Client: The target is the ribosomal silencing factor RsfS from Succinivibrionaceae.
Target sequence: MTNQAIIENITSAIEDIKGRDISVIDVRETSDVADYYMICTGTSTRHTTAIAEKVSESLHRSGIRTYGIEGEKSGDWVLLDAGSVILHVMIPQARDDYQLEKLYTA
Starting binder sequence: GSKISKEEFEKMLKELEEELDKGVEAIEKAKKGDYSKMEEIFKKFKDLLEYIKENKNDPEYMKKLSLAFRIGIEVIMLMAKAYKKIIEENQ

Predicted structure:
Amino acid sequence: MTNQAIIENITSAIEDIKGRDISVIDVRETSDVADYYMICTGTSTRHTTAIAEKVSESLHRSGIRTYGIEGEKSGDWVLLDAGSVILHVMIPQARDDYQLEKLYTA
Amino acid sequence: GSKISKEEFEKMLKELEEELDKGVEAIEKAKKGDYSKMEEIFKKFKDLLEYIKENKNDPEYMKKLSLAFRIGIEVIMLMAKAYKKIIEENQ
């Protein structure tokens, strides 16, 4: 069971709950935290939180361990720790402000 | 390297968390050609970031760092690096 399997599970779960603009980034050269980042957009702070929870449930059902969700109180930028893969669920303003794809691939 | 005290570590973490909220402002200023805020943030946290890099394999130390804090540090460092390149290219 590999990073690809984790990424595919997360992708499907995001799509099921209508998360948008899914990006997958290899961050092994720019991050000490994970091998891959996944980034998607939720339409509201409640939607971002719901996406992270749905994905966590989907990973659990597939036997993939998770290590927590952070940022739920605000919901602007929610993090799900799937070990070698970190999911970033952001409202549009936060995603535009930080442009993580460009930062981690430059 | 030598360890910083627990009190110094906790103070630096609180200051970093406050500065992460200001990171968006620093980016907006840099887009307008004002890099002073980004440089200030980078200088302020350089020693903390170097200390974390030297001690990242210490299990007791790593337990104290939230995922959000670790990612926030990386984001600030990458932003500073990008804007240093812009400054050097405009010489």

Consultant: Everything discussed here, structures and binding effects alike, is a computational prediction; no laboratory measurement stands behind it.

Client: The first design combines two substitutions in the binder, valine 24 to alanine and glutamate 74 to lysine. What do the original residues do?

Consultant: Val24, on the binder's first helix, packs against the target's Asp97 and Tyr98. Glu74, on the fourth helix, hydrogen-bonds to the target's Ser31, Tyr37 and Tyr104 and to the backbone of Asp32, whose like charge also sits close by. With both changed, predicted affinity decreases, so the starting design remains the incumbent. The variant's pose is too uncertain to read new contacts. Lysine would swap repulsion near Asp32 for attraction, but perhaps at the cost of glutamate's hydrogen bonds.

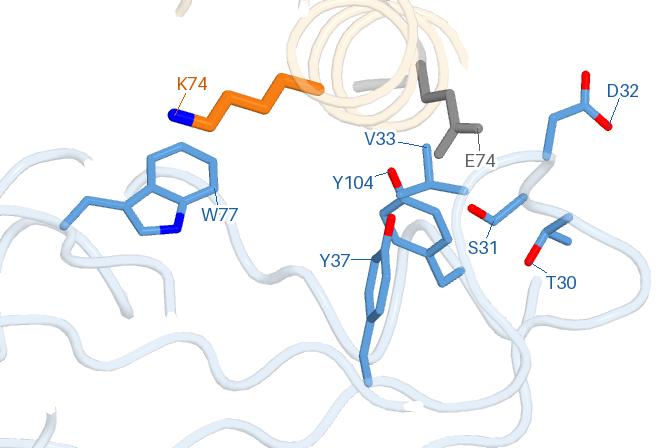
Glutamate 74 to lysine, laid onto the earlier design's pose: old side chain gray, new one orange, and target residues including Ser31, Asp32, Tyr37 and Tyr104 blue. In every panel, a dashed line is a polar contact in that particular model; the text goes by what most predictions agree on, which may be fewer bonds.

Client: What about valine 24 to alanine together with isoleucine 71 to alanine?

Consultant: Val24 has the contacts just described. Ile71, on helix 4, packs against the target's Val33, Leu79 and His88. This pair ranks lower than the incumbent, which stays in place. Again the model settles on no reliable pose. Both substitutions trim greasy side chains, so lost hydrophobic contact is a reasonable inference, though the two effects can't be separated.

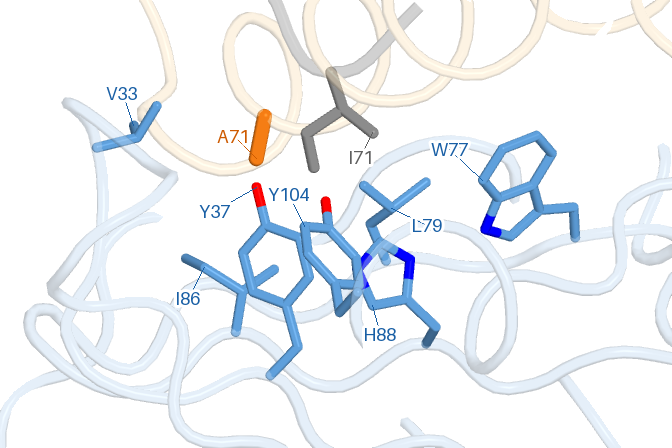
Isoleucine 71 to alanine, with target residues including Val33, Leu79, Ile86 and His88.

Client: Next, valine 24 to threonine and leucine 67 to glutamine. Where does Leu67 sit?

Consultant: It is on helix 4, packing against the target's Leu79, Asp81 and Ile86, while its backbone hydrogen-bonds to the target's Glu70. The double variant is predicted to bind more weakly, and the incumbent is unchanged. No dependable new contacts emerge. Both replacements are more polar than the originals, which probably suits the greasy surface of Leu79 and Ile86 less well.

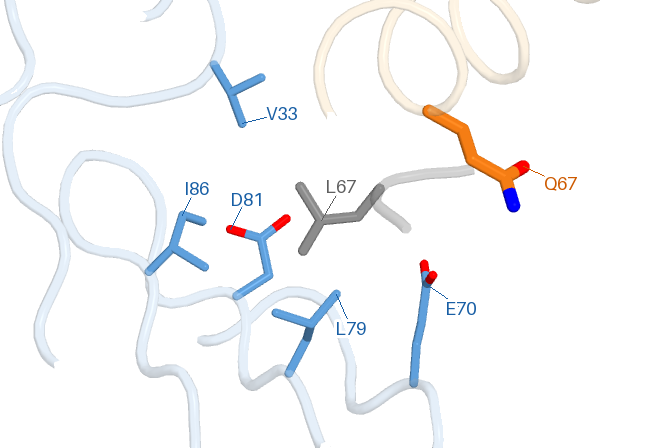
Leucine 67 to glutamine, laid onto the earlier design's pose, with the target's Val33, Glu70, Leu79, Asp81 and Ile86.

Client: Glutamate 28 to aspartate and serine 66 to threonine look like small changes. Are they near the target?

Consultant: Only marginally. Glu28, on helix 1, has no steady target contact, and Ser66, in the loop before helix 4, just grazes the target's Glu70. Even so, the pair is expected to reduce affinity, and the incumbent holds. The pose is unreliable, and the original contacts don't explain the drop.

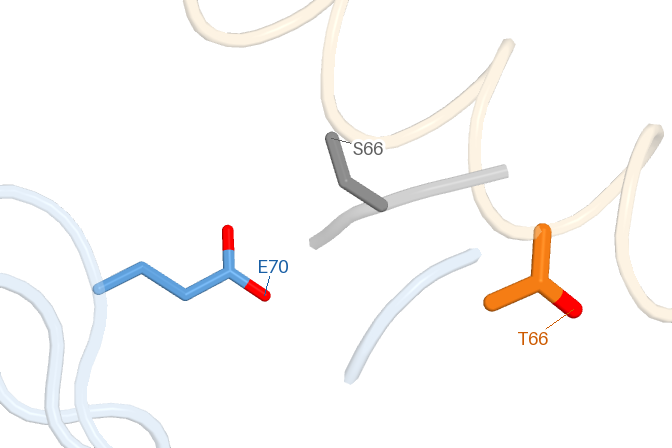
Serine 66 to threonine, laid onto the earlier design's pose, with the target's Glu70.

Client: Then glutamate 28 to lysine, with methionine 38 to glutamate?

Consultant: Neither Glu28 nor Met38, which lies on helix 2, steadily touches the target. Predicted affinity increases by a large margin, and both substitutions carry forward in a new incumbent. Neither new side chain gains a steady contact. Elsewhere, the binder's Ser66 now hydrogen-bonds to the target's Glu70, but Glu15 comes near the like-charged Asp32, and Val24 and Met79 lose their packing on Tyr98. That mixed picture doesn't account for so large a gain.

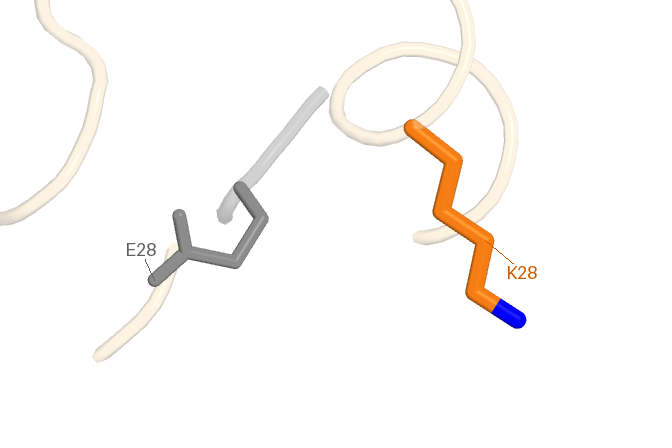
Glutamate 28 to lysine, with the old binder laid onto the new pose; no target residue is close enough to be drawn.

Client: On that incumbent, what follows from valine 75 to phenylalanine and leucine 78 to alanine?

Consultant: Both positions are on helix 4. Val75 packs against the target's Tyr104, and Leu78 against Leu103 and Tyr104. The design ranks far lower, leaving the incumbent as it was. Its pose can't be trusted for contacts. One side chain grows while its neighbor shrinks, so a poorer fit around Tyr104 is plausible, with the blame unassigned between them.

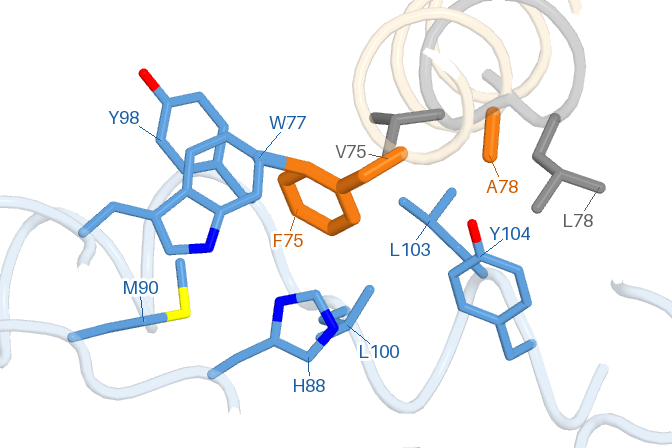
Valine 75 to phenylalanine and leucine 78 to alanine, with target residues including Tyr98, Leu100, Leu103 and Tyr104.

Client: Lysine 31 to glutamate and phenylalanine 42 to lysine come next. Do those residues touch the target?

Consultant: No, neither Lys31 on helix 1 nor Phe42 on helix 2 has a steady contact. The pair is predicted to improve binding, and both substitutions join the incumbent. The new residues still don't touch the target, but the binder's Leu20 now packs on Tyr98, Val24 packs on Asp97 and Tyr98, and Glu15 no longer sits near Asp32. Better packing by helix 1 may contribute; how these distant substitutions would bring it about is unclear.

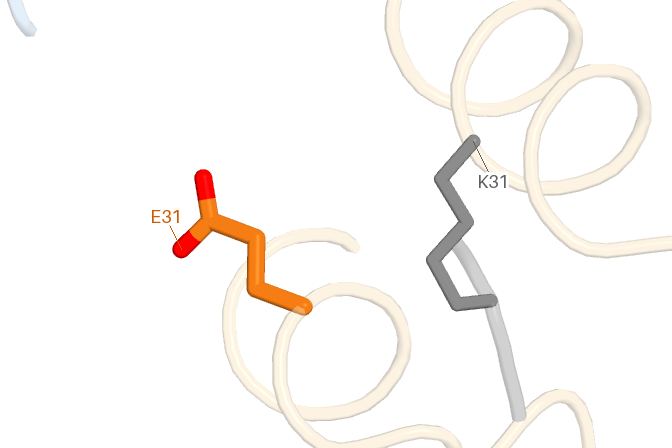
Lysine 31 to glutamate, with the old binder laid onto the new pose; no target residue is close enough to be drawn.

Client: What happens with alanine 68 to glycine and leucine 78 to phenylalanine?

Consultant: Ala68, on helix 4, offers a backbone hydrogen bond to the target's Glu70, and Leu78 packs on Leu103 and Tyr104. The double variant is predicted to bind more weakly than the incumbent, which is retained. Here the pose is readable: Gly68 keeps the backbone hydrogen bond, while Phe78 keeps both leucine contacts and adds Thr30. Extra contact evidently doesn't guarantee a better prediction. Glycine's flexibility may loosen the helix, but phenylalanine's share is unknown.

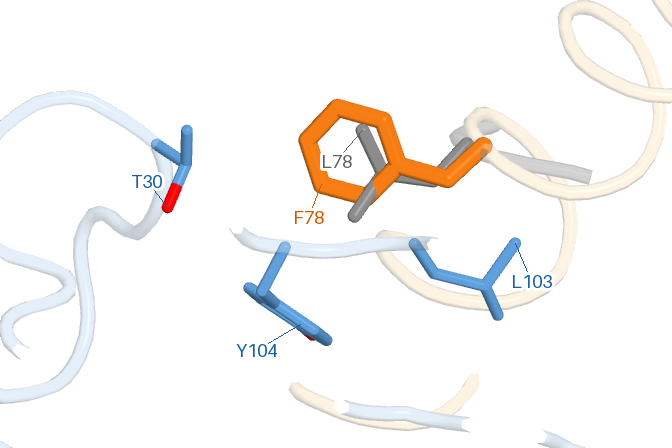
Leucine 78 to phenylalanine, with the target's Thr30, Leu103 and Tyr104.

Client: Would serine 66 to lysine and arginine 70 to phenylalanine make more of the edge of the interface?

Consultant: In the incumbent, Ser66 only brushes the target's Glu70, and Arg70, on helix 4, only brushes Val33. The combination is expected to reduce affinity severely, so neither substitution is kept. No trustworthy pose shows what the new side chains do. Lysine near Glu70 and phenylalanine near Val33 both look reasonable on charge and greasiness, and the slight original contacts don't explain the loss.

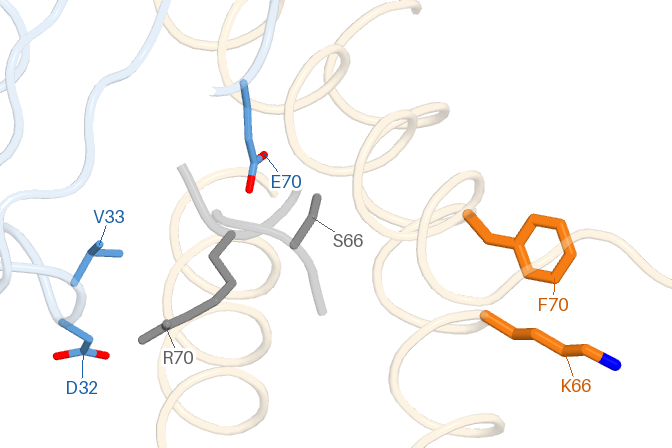
Serine 66 to lysine and arginine 70 to phenylalanine, laid onto the earlier design's pose, with the target's Asp32, Val33 and Glu70.

Client: Now lysine 28 to asparagine, paired with leucine 78 to serine?

Consultant: In the incumbent's model, Lys28 forms a salt bridge with the target's Asp97, and Leu78 packs on Leu103 and Tyr104. Predicted affinity decreases sharply, and the incumbent survives. The new pose is unreliable. Asparagine lacks the positive charge for the salt bridge and serine is small and polar, so either loss could matter.

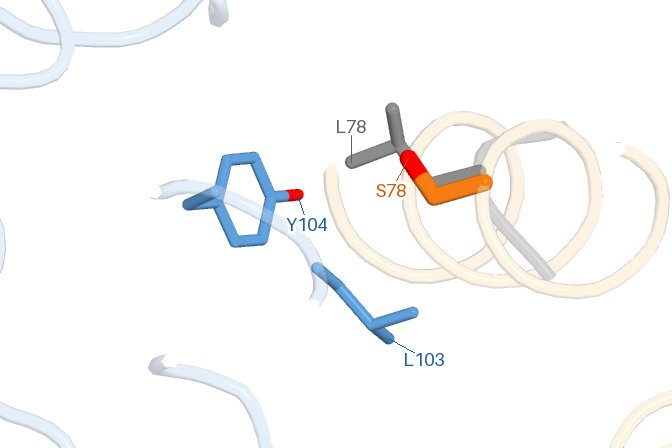
Leucine 78 to serine, with the target's Leu103 and Tyr104.

Client: And isoleucine 71 to alanine with leucine 78 to lysine?

Consultant: Ile71 packs on the target's Val33, Tyr37, Leu79 and His88, and Leu78 on Leu103 and Tyr104. This design ranks far below the incumbent, which does not change. No confident contacts replace the old ones. The likely reason is that one greasy side chain is cut short while another gives way to a charged one.

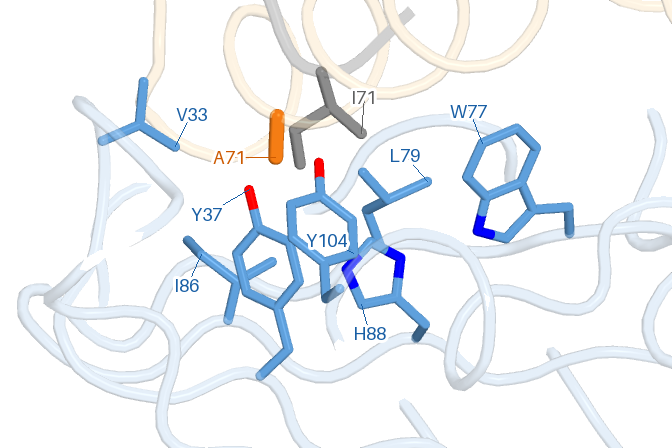
Isoleucine 71 to alanine, with target residues including Val33, Tyr37, Leu79 and His88.

Client: How about leucine 20 to asparagine and leucine 67 to phenylalanine?

Consultant: Leu20, on helix 1, packs on the target's Tyr98. Leu67 has its packing on Leu79, Asp81 and Ile86, plus the backbone hydrogen bond to Glu70. The pair is predicted to impair binding badly, and the incumbent stands. Yet Asn20 still meets Tyr98, and Phe67 touches everything leucine packed on, plus Gly68, Glu70 and Leu80. Meanwhile Ala68 loses its backbone hydrogen bond to Glu70, and Ile71 loses Leu79. The larger ring may be displacing its neighbors.

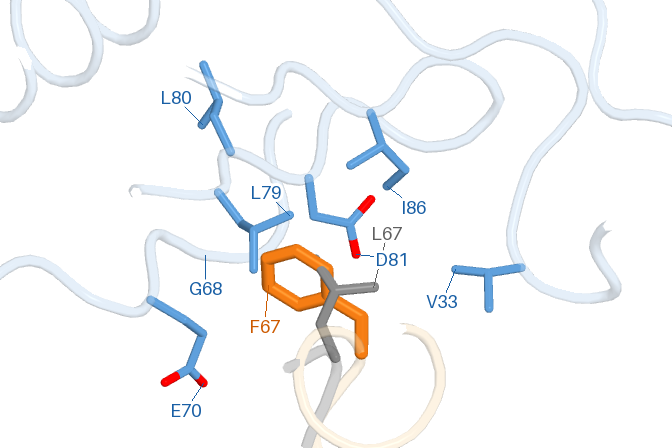
Leucine 67 to phenylalanine, with target residues including Gly68, Glu70, Leu79, Leu80, Asp81 and Ile86.

Client: Lysine 6 to glutamate and phenylalanine 69 to aspartate: what is at stake there?

Consultant: No steady target contact in either case, although Lys6 is on helix 1 and Phe69 on helix 4. The double variant is predicted to bind more tightly, and both substitutions enter the incumbent. Glu6 and Asp69 remain clear of the target. The only gained interaction is the binder's Glu17 near the target's like-charged Asp76, which should not help, so the contacts leave the improvement unexplained.

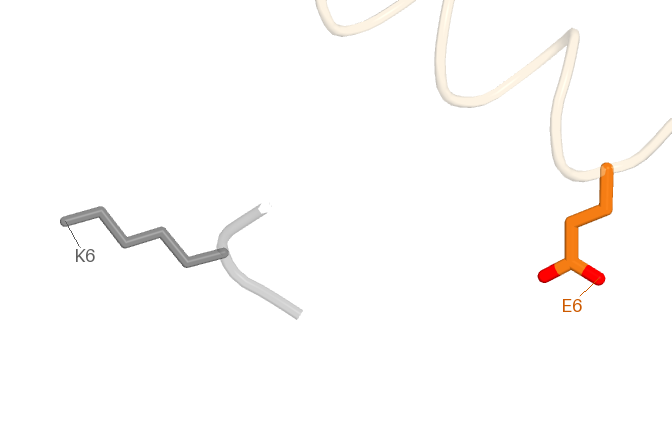
Lysine 6 to glutamate, with the old binder laid onto the new pose; no target residue is close enough to be drawn.

Client: Consider leucine 20 to methionine with leucine 67 to aspartate.

Consultant: Leu20 still packs on Tyr98, and Leu67 still covers Leu79, Asp81 and Ile86 beside its backbone bond to Glu70. Predicted affinity decreases greatly; the incumbent is untouched. The pose is too doubtful to interpret. Aspartate places a negative charge close to the target's acidic Glu70 and Asp81, a probable source of repulsion, whereas methionine is a milder change.

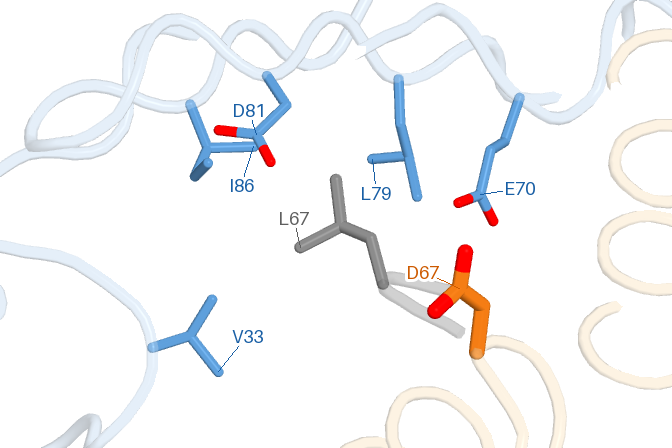
Leucine 67 to aspartate, laid onto the earlier design's pose, with the target's Val33, Glu70, Leu79, Asp81 and Ile86.

Client: And leucine 67 to tyrosine with alanine 68 to glutamine?

Consultant: These neighbors each give a backbone hydrogen bond to Glu70, and Leu67 adds its greasy packing. The pair is expected to reduce affinity strongly, so the incumbent keeps both original residues. No new contact is modelled with confidence. Two larger, more polar side chains may simply fit poorly here.

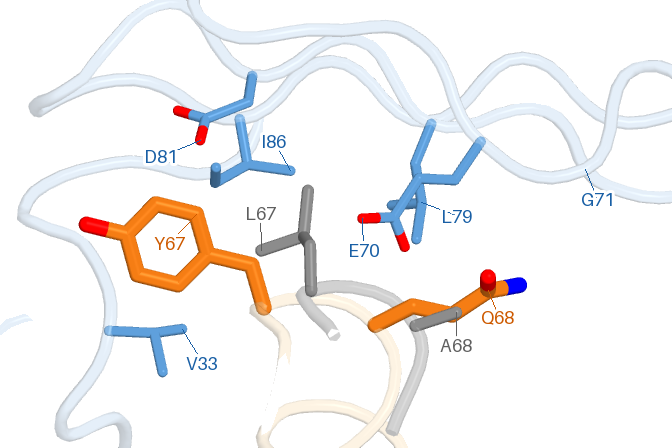
Leucine 67 to tyrosine and alanine 68 to glutamine, with target residues including Glu70, Leu79, Asp81 and Ile86.

Client: Does lysine 28 to glutamate with leucine 67 to valine fare differently?

Consultant: Lys28 holds the salt bridge to Asp97, and Leu67 the packing already described. The result ranks far lower, and the incumbent remains. Glu28 makes no steady contact, and Val67 only skims Val33, Glu70, Asp81 and Ile86. Ser66 gains a hydrogen bond to Glu70 and Ala68 packs on it, but Val24 loses Tyr98. A lost salt bridge and a shorter greasy side chain both plausibly contribute.

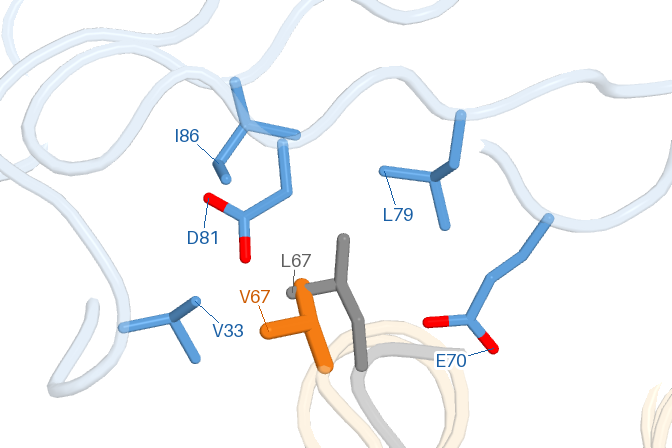
Leucine 67 to valine, with the target's Val33, Glu70, Leu79, Asp81 and Ile86.

Client: What of leucine 20 to threonine and glutamate 74 to lysine?

Consultant: Leu20 packs on Tyr98; Glu74 hydrogen-bonds to Ser31, Tyr37, Tyr104 and the backbone of Asp32. Binding is predicted to weaken markedly, and the incumbent is not replaced. No reliable pose emerges. Threonine offers less greasy surface, and lysine reverses the charge at a position where glutamate is well used.

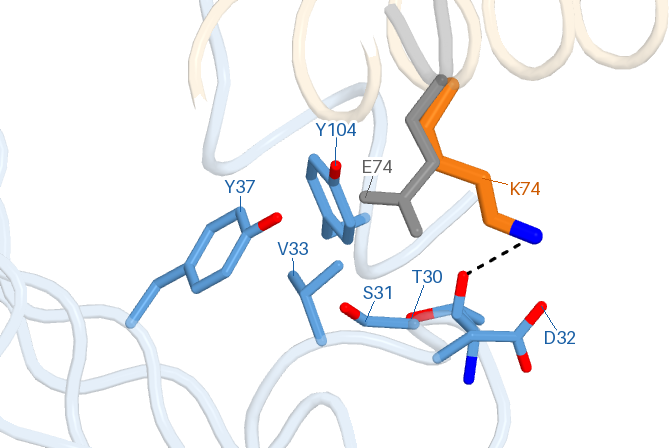
Glutamate 74 to lysine, with the target's Thr30, Ser31, Asp32, Val33, Tyr37 and Tyr104.

Client: Which design is best overall, then?

Consultant: The one carrying lysine 28, glutamate 38, glutamate 31, lysine 42, glutamate 6 and aspartate 69. It ranks far higher than the starting design.
Final binder sequence: GSKISEEEFEKMLKELEEELDKGVEAIKKAEKGDYSKEEEIKKKFKDLLEYIKENKNDPEYMKKLSLADRIGIEVIMLMAKAYKKIIEENQ

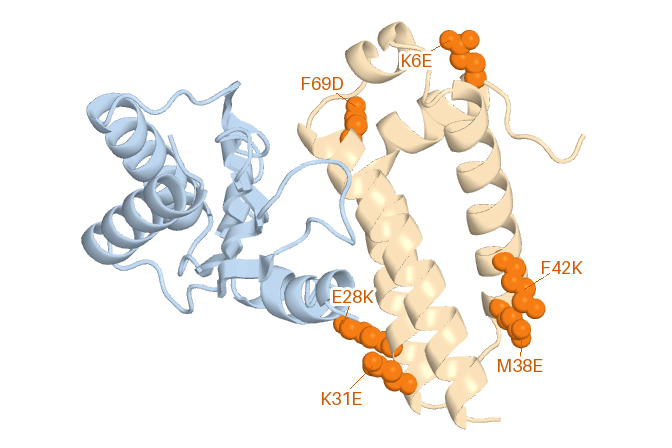
The whole final complex, target pale blue and binder pale orange, with the side chains that differ from the start as orange spheres.

Client: What does this target want from a binder?

Consultant: The predictions favor a greasy strip on helix 4. Leucine at 67 faces Leu79 and Ile86, isoleucine at 71 faces Val33, Leu79 and His88, and leucine at 78 faces Leu103 and Tyr104. Polar, charged, smaller and larger replacements at 67 and 78 all rank lower, as does alanine at 71. Glutamate suits 74, where it hydrogen-bonds around Ser31, Tyr37 and Tyr104; lysine there is best avoided. A small alanine at 68 accompanies the backbone bond to Glu70.

On helix 1, the predictions favor leucine at 20 and valine at 24 against Tyr98, and lysine at 28 to pair with Asp97. Away from the contacts, charged residues at 6, 31, 38, 42 and 69 accompany the gains, for reasons the contacts don't reveal. Every design changes two residues at once, so each lesson about a single position remains an inference.